Mutating an antibody Fv against a DUF86 domain-containing protein

The target was a DUF86 domain-containing protein from the Microgenomates group, possibly a single domain of it: MAKDKVYLNHILDSINSISMFTNGMDKKAFSEDEVVINAVIRMLEIIGEAANNISNELKIKYPNVPWKKITGTRNNLIHEYFNVDLDLIWKTITINLPELKEKVIEIIKKTS

The starting Fv, with its heavy chain (HC) and light chain (LC) each numbered sequentially, was: VH: QVQLQESGPGLVKPSQTLSLTCSFSGFSLGSYGFVVGWIRQPSGKGLEWLAYIFSDGDTYYNPSLKSRLTISKDTSKNQVSLKITSVTAADTAVYFCARNEEMAFAYWGQGTLVTVSS VL: DIQMTQSTSSLSASVGDRVTITCRASQRISDGLAWYQQKPGKAVKLLIYYEDSLESGVPSRFSGSGSGTDYTLTISSLQQEDFATYFCQQGYKFPLTFGQGTKLEIK

Computed backbone of the complex, before any changes:
């Protein structure tokens, strides 16, 4: 659907922004940069919201994307009021988002 | 409230084409984002997924039935249909239509029995 | 194809019991594991979707858990209306496949 492509592009753009914000950082540097942490958290919220708006139809066609995990990322980041799990965020941006990016690019190409 | 109801011939002779219809109330096939499937259950056996039809018209079939299946939709009648060609006794089953939501079949019809017999 | 195996075909239990029904996939699955309830003469009912999410209107005594290849449906305190056949289903890879079912009978 045309609306799905808009949300897929939002996901892709947000992943690319996270890559730009964290370029050259290790986990320690990231953990000490409150401005970058907050920027990354905002991009993860956008990714989760965009994934939540992806149609069930598209999700069924691409079940190898972990749609539930992507939409739940915002909730997992904030376990208790104002608590941020920096280890989970670092794992998400270094392991999970690169894999998601490749899958999103493929979906966009196939739906064009 | 979403409701689905199957209708079918009851009895079909071997080698003929089995035609099934699923009628919907509580939502329109003219809307987008729906996924409808057919599932069957032979007597005393488990459930077997047969086909999906998507709102964009894409279709997916169980390869075990070797292209004997055709699923289609008629938006004006608010119906989805399934045809199975060249039926045998092995096609005797209760046939269900169901709508998929959240990657699961959330709404099912009550099922319609089809018997393949001479 | 992903084969879904429910090793127990029949299970006897009493009202009030805690019951666990298991389902094993022949390979790892990520999303789209569902549990269904089937009673004679009634439409099939969705209980659990996305491995552990409870469908609206399903009593809270039902829960799902598991990941990878091993999944469970648990009924914490069995009620008289819970005697039925239970199926798992994977939606991860086409063709979609169901477990063969576990019939829960009154003891």
């Amino acid at each position: 659907m045309a609306k799905d492509k808009v949300y897929l592009n939002h996901i892709l753009d947000s992943i690319n922004s996270i890559s730009m914000f964290t370029n050259g950082m290790d986990k320690k540097a990231f953990s000490e940069d409150e401005v970058v942490i907050n920027a990354v958290i905002r991009m993860l919220e956008i990714i989760g919201e965009a994934a939540n708006n992806i149609s069930n139809e598209l999700k069924i066609k691409y079940p190898n994307v972990p749609w539930k995990k992507i939409t739940g990322t915002r909730n997992n980041l904030i376990h208790e009021y104002f608590n941020v799990d920096l280890d989970l965020i670092w794992k998400t941006i270094t392991i999970n988002l690169p894999e998601l990016k490749e899958k999103v690019i493929e979906i966009i190409k196939k739906t064009s | 409230q979403v409701q689905l109801q199957e209708s079918g011939p009851g009895l079909v002779k071997p080698s003929q084409t089995l035609s099934l219809t699923c009628s919907f109330s509580g939502f329109s096939l003219g809307s987008y984002g729906f996924v409808v499937g057919w599932i069957r259950q032979p007597s005393g056996k488990g459930l077997e997924w047969l086909a999906y039809i998507f709102s964009d018209g894409d279709t997916y079939y169980n390869p075990s039935l070797k292209s004997r299946l055709t699923i289609s939709k008629d938006t004006s009648k608010n119906q989805v249909s399934l045809k199975i060609t060249s039926v045998t006794a092995a096609d005797t089953a209760v046939y269900f239509c169901a709508r998929n939501e959240e990657m699961a079949f959330a709404y099912w019809g009550q099922g319609t029995l089809v018997t393949v017999s001479s | 194809d992903i084969q879904m195996t429910q090793s127990t075909s029949s299970l006897s239990a009493s009202v009030g019991d805690r019951v666990t029904i298991t389902c094993r996939a022949s390979q790892r699955i990520s999303d789209g594991l569902a549990w269904y309830q089937q009673k004679p003469g009634k439409a099939v009912k969705l209980l659990i979707y996305y491995e552990d999410s409870l469908e609206s209107g399903v009593p809270s005594r039902f829960s799902g858990s598991g990941s990878g290849t091993d999944y469970t449906l648990t009924i914490s305190s069995l009620q008289q209306e819970d005697f039925a056949t239970y199926f798992c289903q994977q939606g991860y890879k086409f063709p979609l496949t169901f477990g063969q079912g576990t019939k829960l009978e009154i003891k």

Nothing was measured: the structures were predicted, and each effect came from comparing how a model rated the interfaces.

Round 1 tried LC D52E in CDR-L2, and predicted affinity fell sharply from the starting baseline. The aspartate had formed a salt bridge with target K68, whereas the mutant could not be placed on the target with confidence. Glutamate keeps the charge but adds a methylene, so the reach of the side chain probably mattered here.

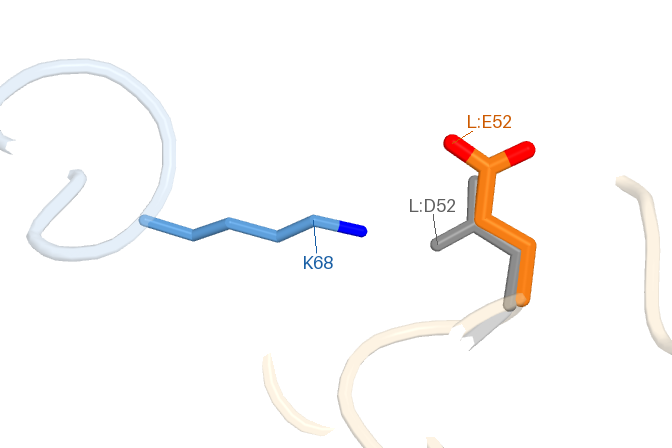
LC D52E near target K68, overlaid on the baseline pose, with the old side chain gray, the new one orange and the target blue. Dashes in these pictures mark polar contacts in a single prediction; the text goes by what most predictions agree on, which may be fewer bonds.

In round 2, HC D56N in CDR-H2 left predicted affinity about level and was not kept. Asparagine retained the backbone hydrogen bond to target E57, but gave up both the salt bridge with target K61 and the like-charge proximity to E57. Losing an attraction and a repulsion together may have roughly cancelled out.

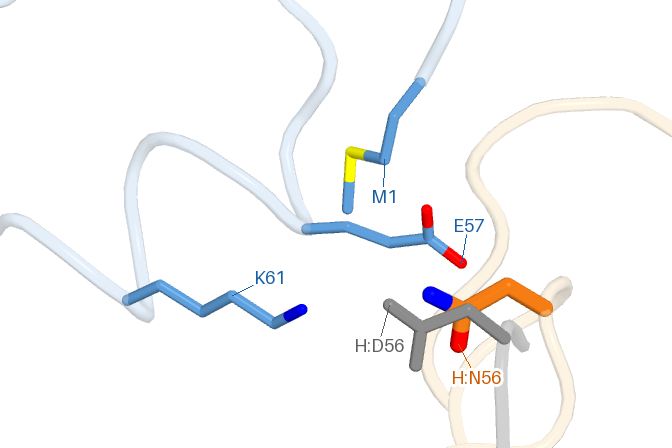
HC D56N with target M1, E57 and K61.

Round 3 made the same swap further along the loop, HC D58N, with a neutral predicted effect and no change of baseline. The aspartate had rested against target K61 and formed a salt bridge with it, while asparagine only grazed it. New hydrogen bonds from HC Y32 to target D4 and the M1 backbone may have compensated, and HC D56 was still there to pair with the lysine.

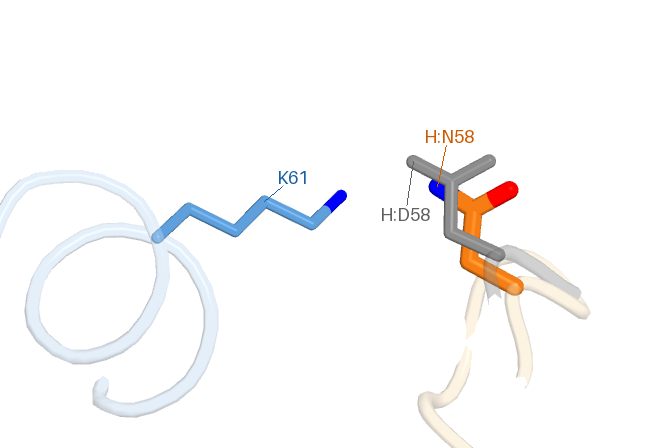
HC D58N beside target K61.

HC S55H, in round 4, made the Fv far less likely to bind, by the model, and was dropped. This CDR-H2 serine had held target E57 through both backbone and side-chain hydrogen bonds. No reliable complex emerged with histidine, whose ring was plausibly too bulky to stand in for a small hydroxyl.

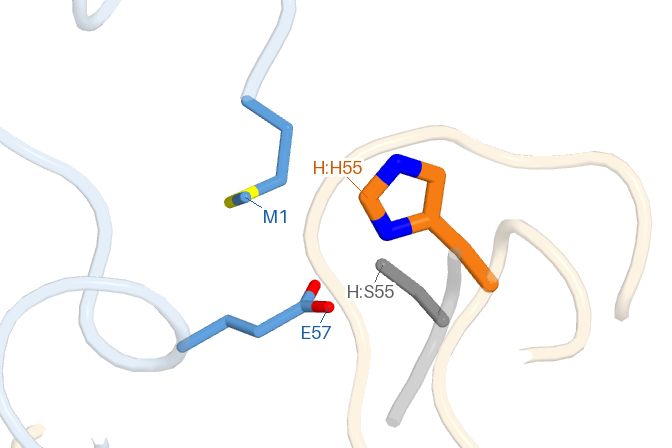
HC S55H with target M1 and E57.

Round 5 combined HC V35N + HC N100F + HC E101P + LC D31L, and the predicted effect was strongly negative. HC V35 had lain against target E57 and I60, HC N100 had hydrogen bonded to target N56, and LC D31 to the backbone of target W67 and K68. HC E101 had made little contact. Phenylalanine and leucine cannot supply side-chain hydrogen bonds, and proline could have bent CDR-H3, but the mutant's placement was uncertain and no single cause could be identified. The set was discarded.

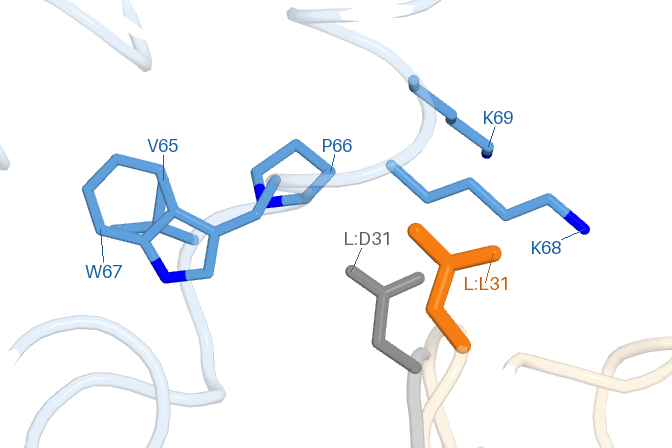
LC D31L overlaid on the baseline pose, with target V65 through K69.

Round 6 tested HC M103I in CDR-H3; predicted affinity hardly moved, and methionine stayed. It had contacted target K59 and P63 and made a backbone hydrogen bond to target N56. Branched isoleucine kept only the K59 contact, and HC N100 also lost its side-chain bond to N56. The contacts did not explain why these losses cost so little.

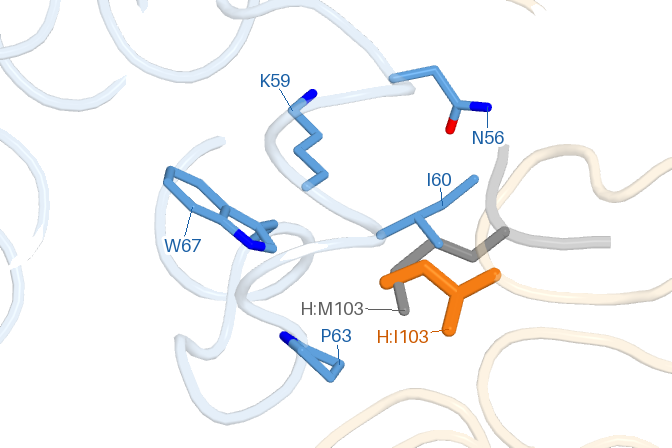
HC M103I among target N56, K59, I60, P63 and W67.

With HC V35T + HC Y52F + HC S55V + HC D56L in round 7, predicted affinity fell steeply, so the baseline stood. The original residues had covered target E57, I60 and K61, and the mutant found no convincing position. Valine removed the hydroxyl that bonded to E57, and leucine removed a charge that paired with K61. Putting greasy groups against a charged patch was a likely problem, though the mutations were not separated.

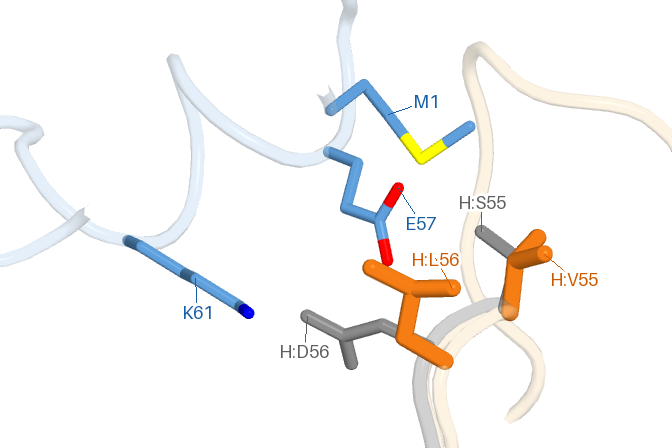
HC D56L and HC S55V overlaid on the baseline pose, with target M1, E57 and K61.

Round 8, HC F54S in CDR-H2, had a large negative predicted effect and was rejected. The phenyl ring had stretched across target E57, I60 and K61, and without it the model could not settle on a complex. Even charged residues offer carbon stems for a ring to lie on, and serine was presumably too small to cover that face of the helix.

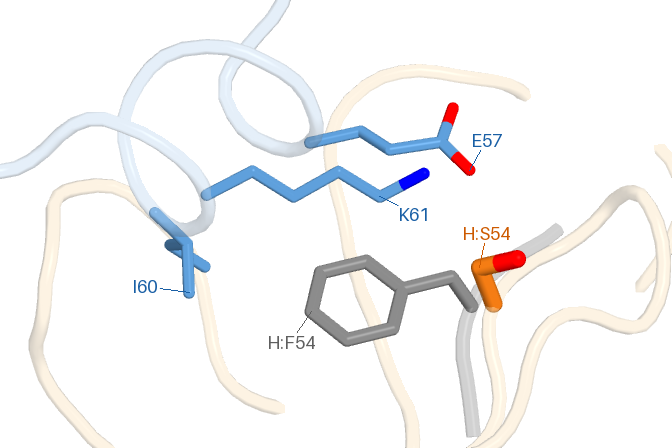
HC F54S overlaid on the baseline pose, with target E57, I60 and K61.

Round 9 introduced HC G33D in CDR-H1, and predicted affinity rose, making this the new baseline. Glycine had only skimmed target N56 and E57, while aspartate packed against E57. That also brought like charges together, and HC M103 lost contact with target P63. The added packing, or a less flexible loop, may have outweighed those costs; charge alone would have suggested the opposite result.

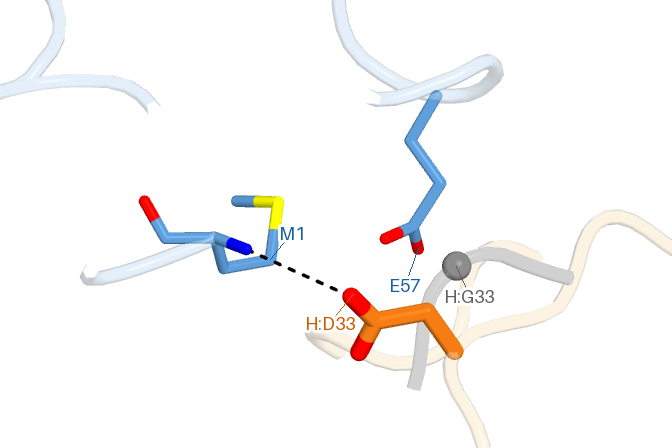
HC G33D with target M1 and E57.

In round 10, HC Y60L + HC M103L + LC D31I + LC Y92I left the Fv less likely to bind, by the model, and none was retained. HC L60 lost the tyrosine's contact with target K61. LC I31 still touched target W67 and K68 but could not hydrogen bond to their backbone. Meanwhile HC L103 added contact with target I60, and LC I92 stayed on target P63, so the losses at HC 60 and LC 31 looked the likelier causes.

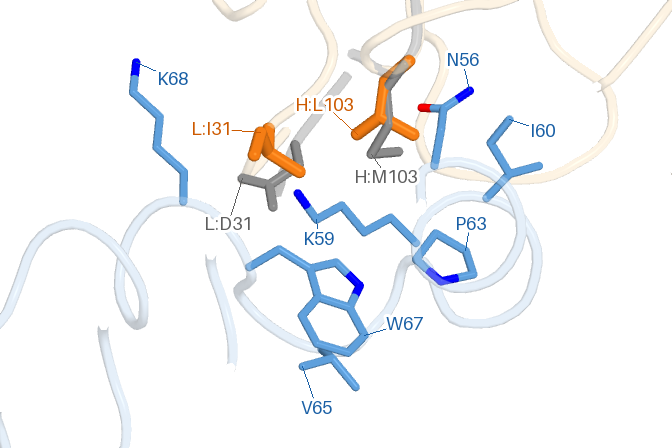
HC M103L and LC D31I with target residues including N56, K59, I60, W67 and K68.

The predicted effect of LC Y50Q in round 11 was neutral, and the baseline kept its tyrosine. Glutamine preserved this CDR-L2 position's packing and backbone hydrogen bond with target K68, although LC D31 lost its bond to the target W67 backbone. The aromatic ring therefore seemed dispensable for lying alongside the lysine.

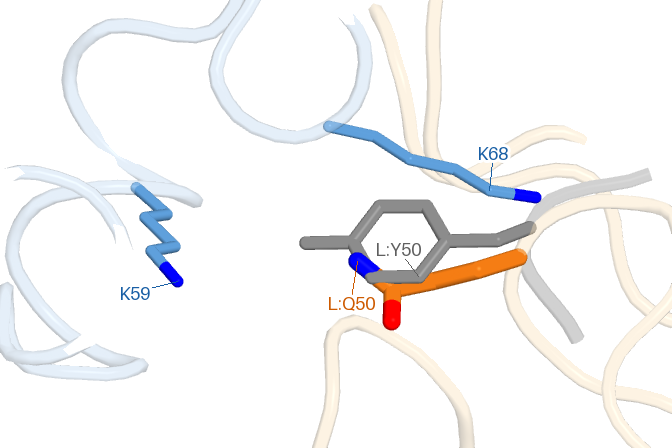
LC Y50Q with target K59 and K68.

Round 12 tried LC F94Y in CDR-L3, which made the Fv more likely to bind, by the model, and joined HC G33D in the baseline. Phenylalanine had simply leaned on target I60. Tyrosine hydrogen bonded to the I60 backbone and packed against target P63. Nearby, HC M103 gained contact with I60 and P63 but lost its backbone bond to target N56, and LC Y92 came off P63. The added hydroxyl probably helped by anchoring the ring to the target's main chain.

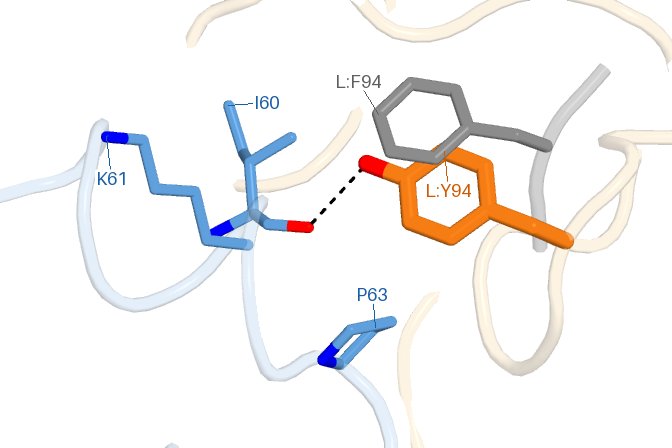
LC F94Y with target I60, K61 and P63.

Round 13 brought HC D56E + HC Y60F + HC E101V + LC Y94L, and a large fall in predicted affinity ruled the set out. HC E56 kept the salt bridge with target K61 but sat close to the like charge of target E57. HC F60 still touched K61, and HC 101 remained peripheral. LC L94 lost the bond to the target I60 backbone and the packing on target P63, while HC N100 and M103 also came away from I60. That loosening was a plausible contributor, though it was not isolated.

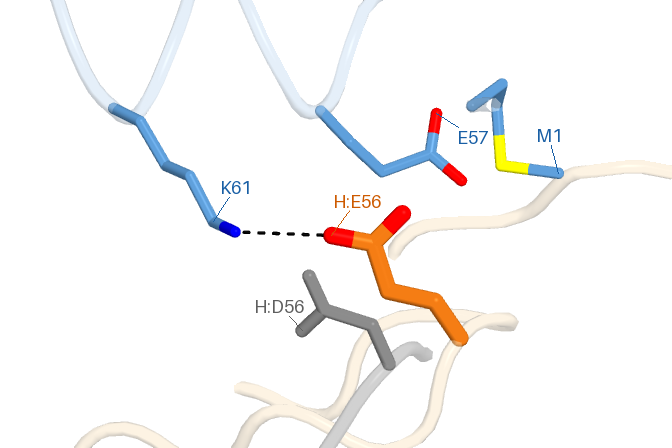
HC D56E with target M1, E57 and K61.

For HC N100Y in round 14, the predicted effect was strongly negative, and asparagine stayed. This CDR-H3 residue had made a backbone hydrogen bond to target N56 and nestled against target I60. Tyrosine gave no dependable pose, as with the round 5 set that put phenylalanine here, suggesting too little room for an aromatic ring.

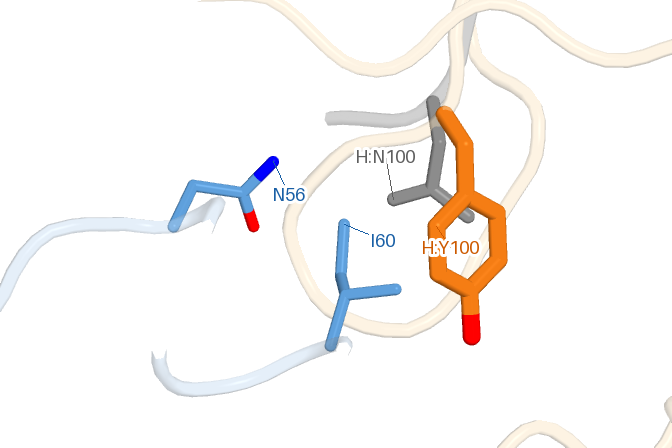
HC N100Y overlaid on the baseline pose, with target N56 and I60.

Round 15 tested LC Y94V; predicted affinity fell, and the baseline was unchanged. Valine made no lasting contact where tyrosine had reached the target I60 backbone and P63. HC N100 and M103 again lost their packing on I60, as they had alongside leucine in round 13. The tyrosine thus appeared to help seat CDR-H3 as well as making its own contacts.

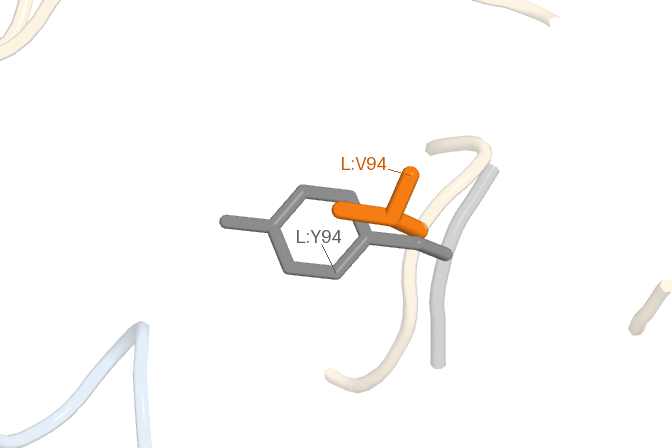
LC Y94V, with the old binder overlaid on the new pose and no target residue close enough to draw.

Round 16 combined HC F34Y + HC E102N + LC S53D + LC G91L, with a positive predicted effect, and all were carried forward. LC S53 and G91 had scarcely reached the target, but D53 in CDR-L2 formed a salt bridge with target K68 and L91 in CDR-L3 packed against target P63. HC Y34 remained marginal to target E57, and HC N102 kept the backbone bond to target N56. HC D33 also gained packing on target S55 and N56 and a hydrogen bond to the N56 backbone. Extra charge pairing and better filling of the interface were reasonable explanations, but no one mutation could take the credit.

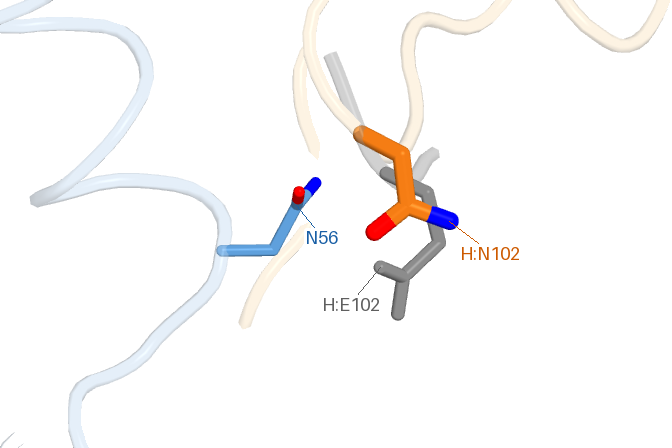
HC E102N beside target N56.

In round 17, HC M103D + LC D31K + LC D52Y + LC Y94D made the Fv much less likely to bind, by the model, and the set was dropped. No trustworthy complex was predicted. LC D31 and D52 had both engaged target K68, so the mutations removed a salt bridge partner and put a positive charge near that lysine. HC M103 and LC Y94 had met target I60 and P63, nonpolar residues that probably suited aspartate poorly. Any of these changes could have contributed.

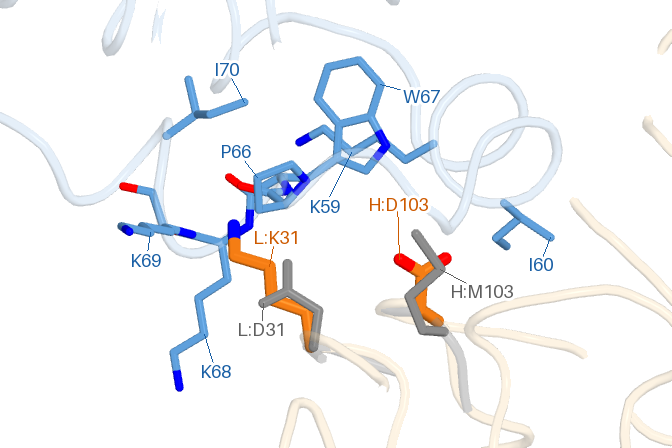
LC D31K and HC M103D overlaid on the baseline pose, with target K59, I60 and P66 through I70.

Round 18 tried HC Y60T in CDR-H2, and predicted affinity fell, so tyrosine was kept. Its ring had lain against target K61, while threonine held no consistent contact. Leucine had lost the same contact in round 10 and phenylalanine had preserved it in round 13, suggesting that a ring supplied the necessary reach.

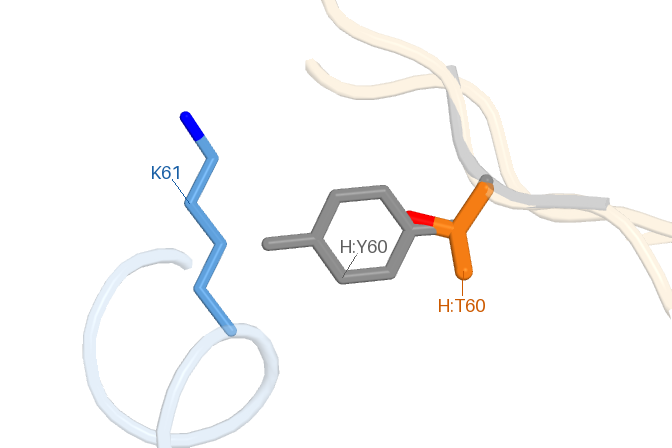
HC Y60T beside target K61.

The best design was the round 16 baseline, carrying HC G33D + HC F34Y + HC E102N + LC S53D + LC G91L + LC F94Y. Its interface was confidently modelled, and its predicted affinity was far above that of the starting Fv. Its sequence was: VH: QVQLQESGPGLVKPSQTLSLTCSFSGFSLGSYDYVVGWIRQPSGKGLEWLAYIFSDGDTYYNPSLKSRLTISKDTSKNQVSLKITSVTAADTAVYFCARNENMAFAYWGQGTLVTVSS VL: DIQMTQSTSSLSASVGDRVTITCRASQRISDGLAWYQQKPGKAVKLLIYYEDDLESGVPSRFSGSGSGTDYTLTISSLQQEDFATYFCQQLYKYPLTFGQGTKLEIK

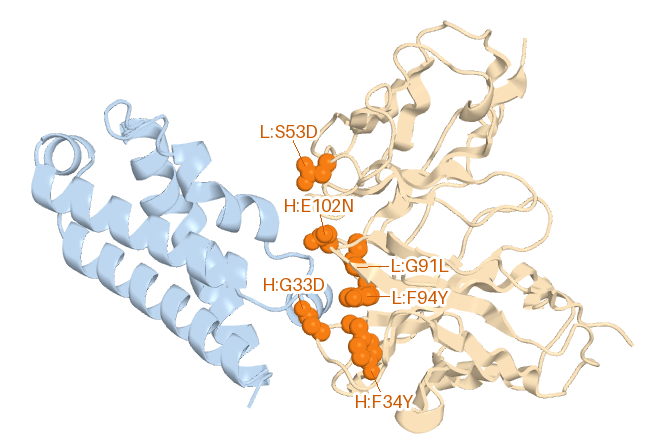
The final complex, with the target pale blue, the binder pale orange and side chains that differ from the start as orange spheres.

Overall, the predictions favored a binder that covered target N56 through K68, with acids at K61 and K68 and larger, mostly nonpolar side chains over I60 and P63. Around target E57 and K61, that meant aromatic rings at HC 54 and 60, a small hydroxyl at HC 55 and aspartate at HC 33. HC D56 and D58 paired with K61, although either alone could become asparagine at little predicted cost. In the middle, a compact HC N100 and a tyrosine at LC 94 were preferred, accompanied by hydrophobic residues at HC 103 and LC 91. Target K68 was met by aspartates at LC 31, 52 and 53, though only position 52 was tested alone, and LC 50 accepted tyrosine or glutamine.

The predictions argued against bulky rings at HC 55 or 100, lengthening LC D52, and replacing the rings at HC 54, HC 60 or LC 94 with small side chains. Less directly, the combined mutations argued against swapping hydrogen-bonding groups for greasy ones, placing a positive charge beside target K68, or putting acids over target I60 and P63.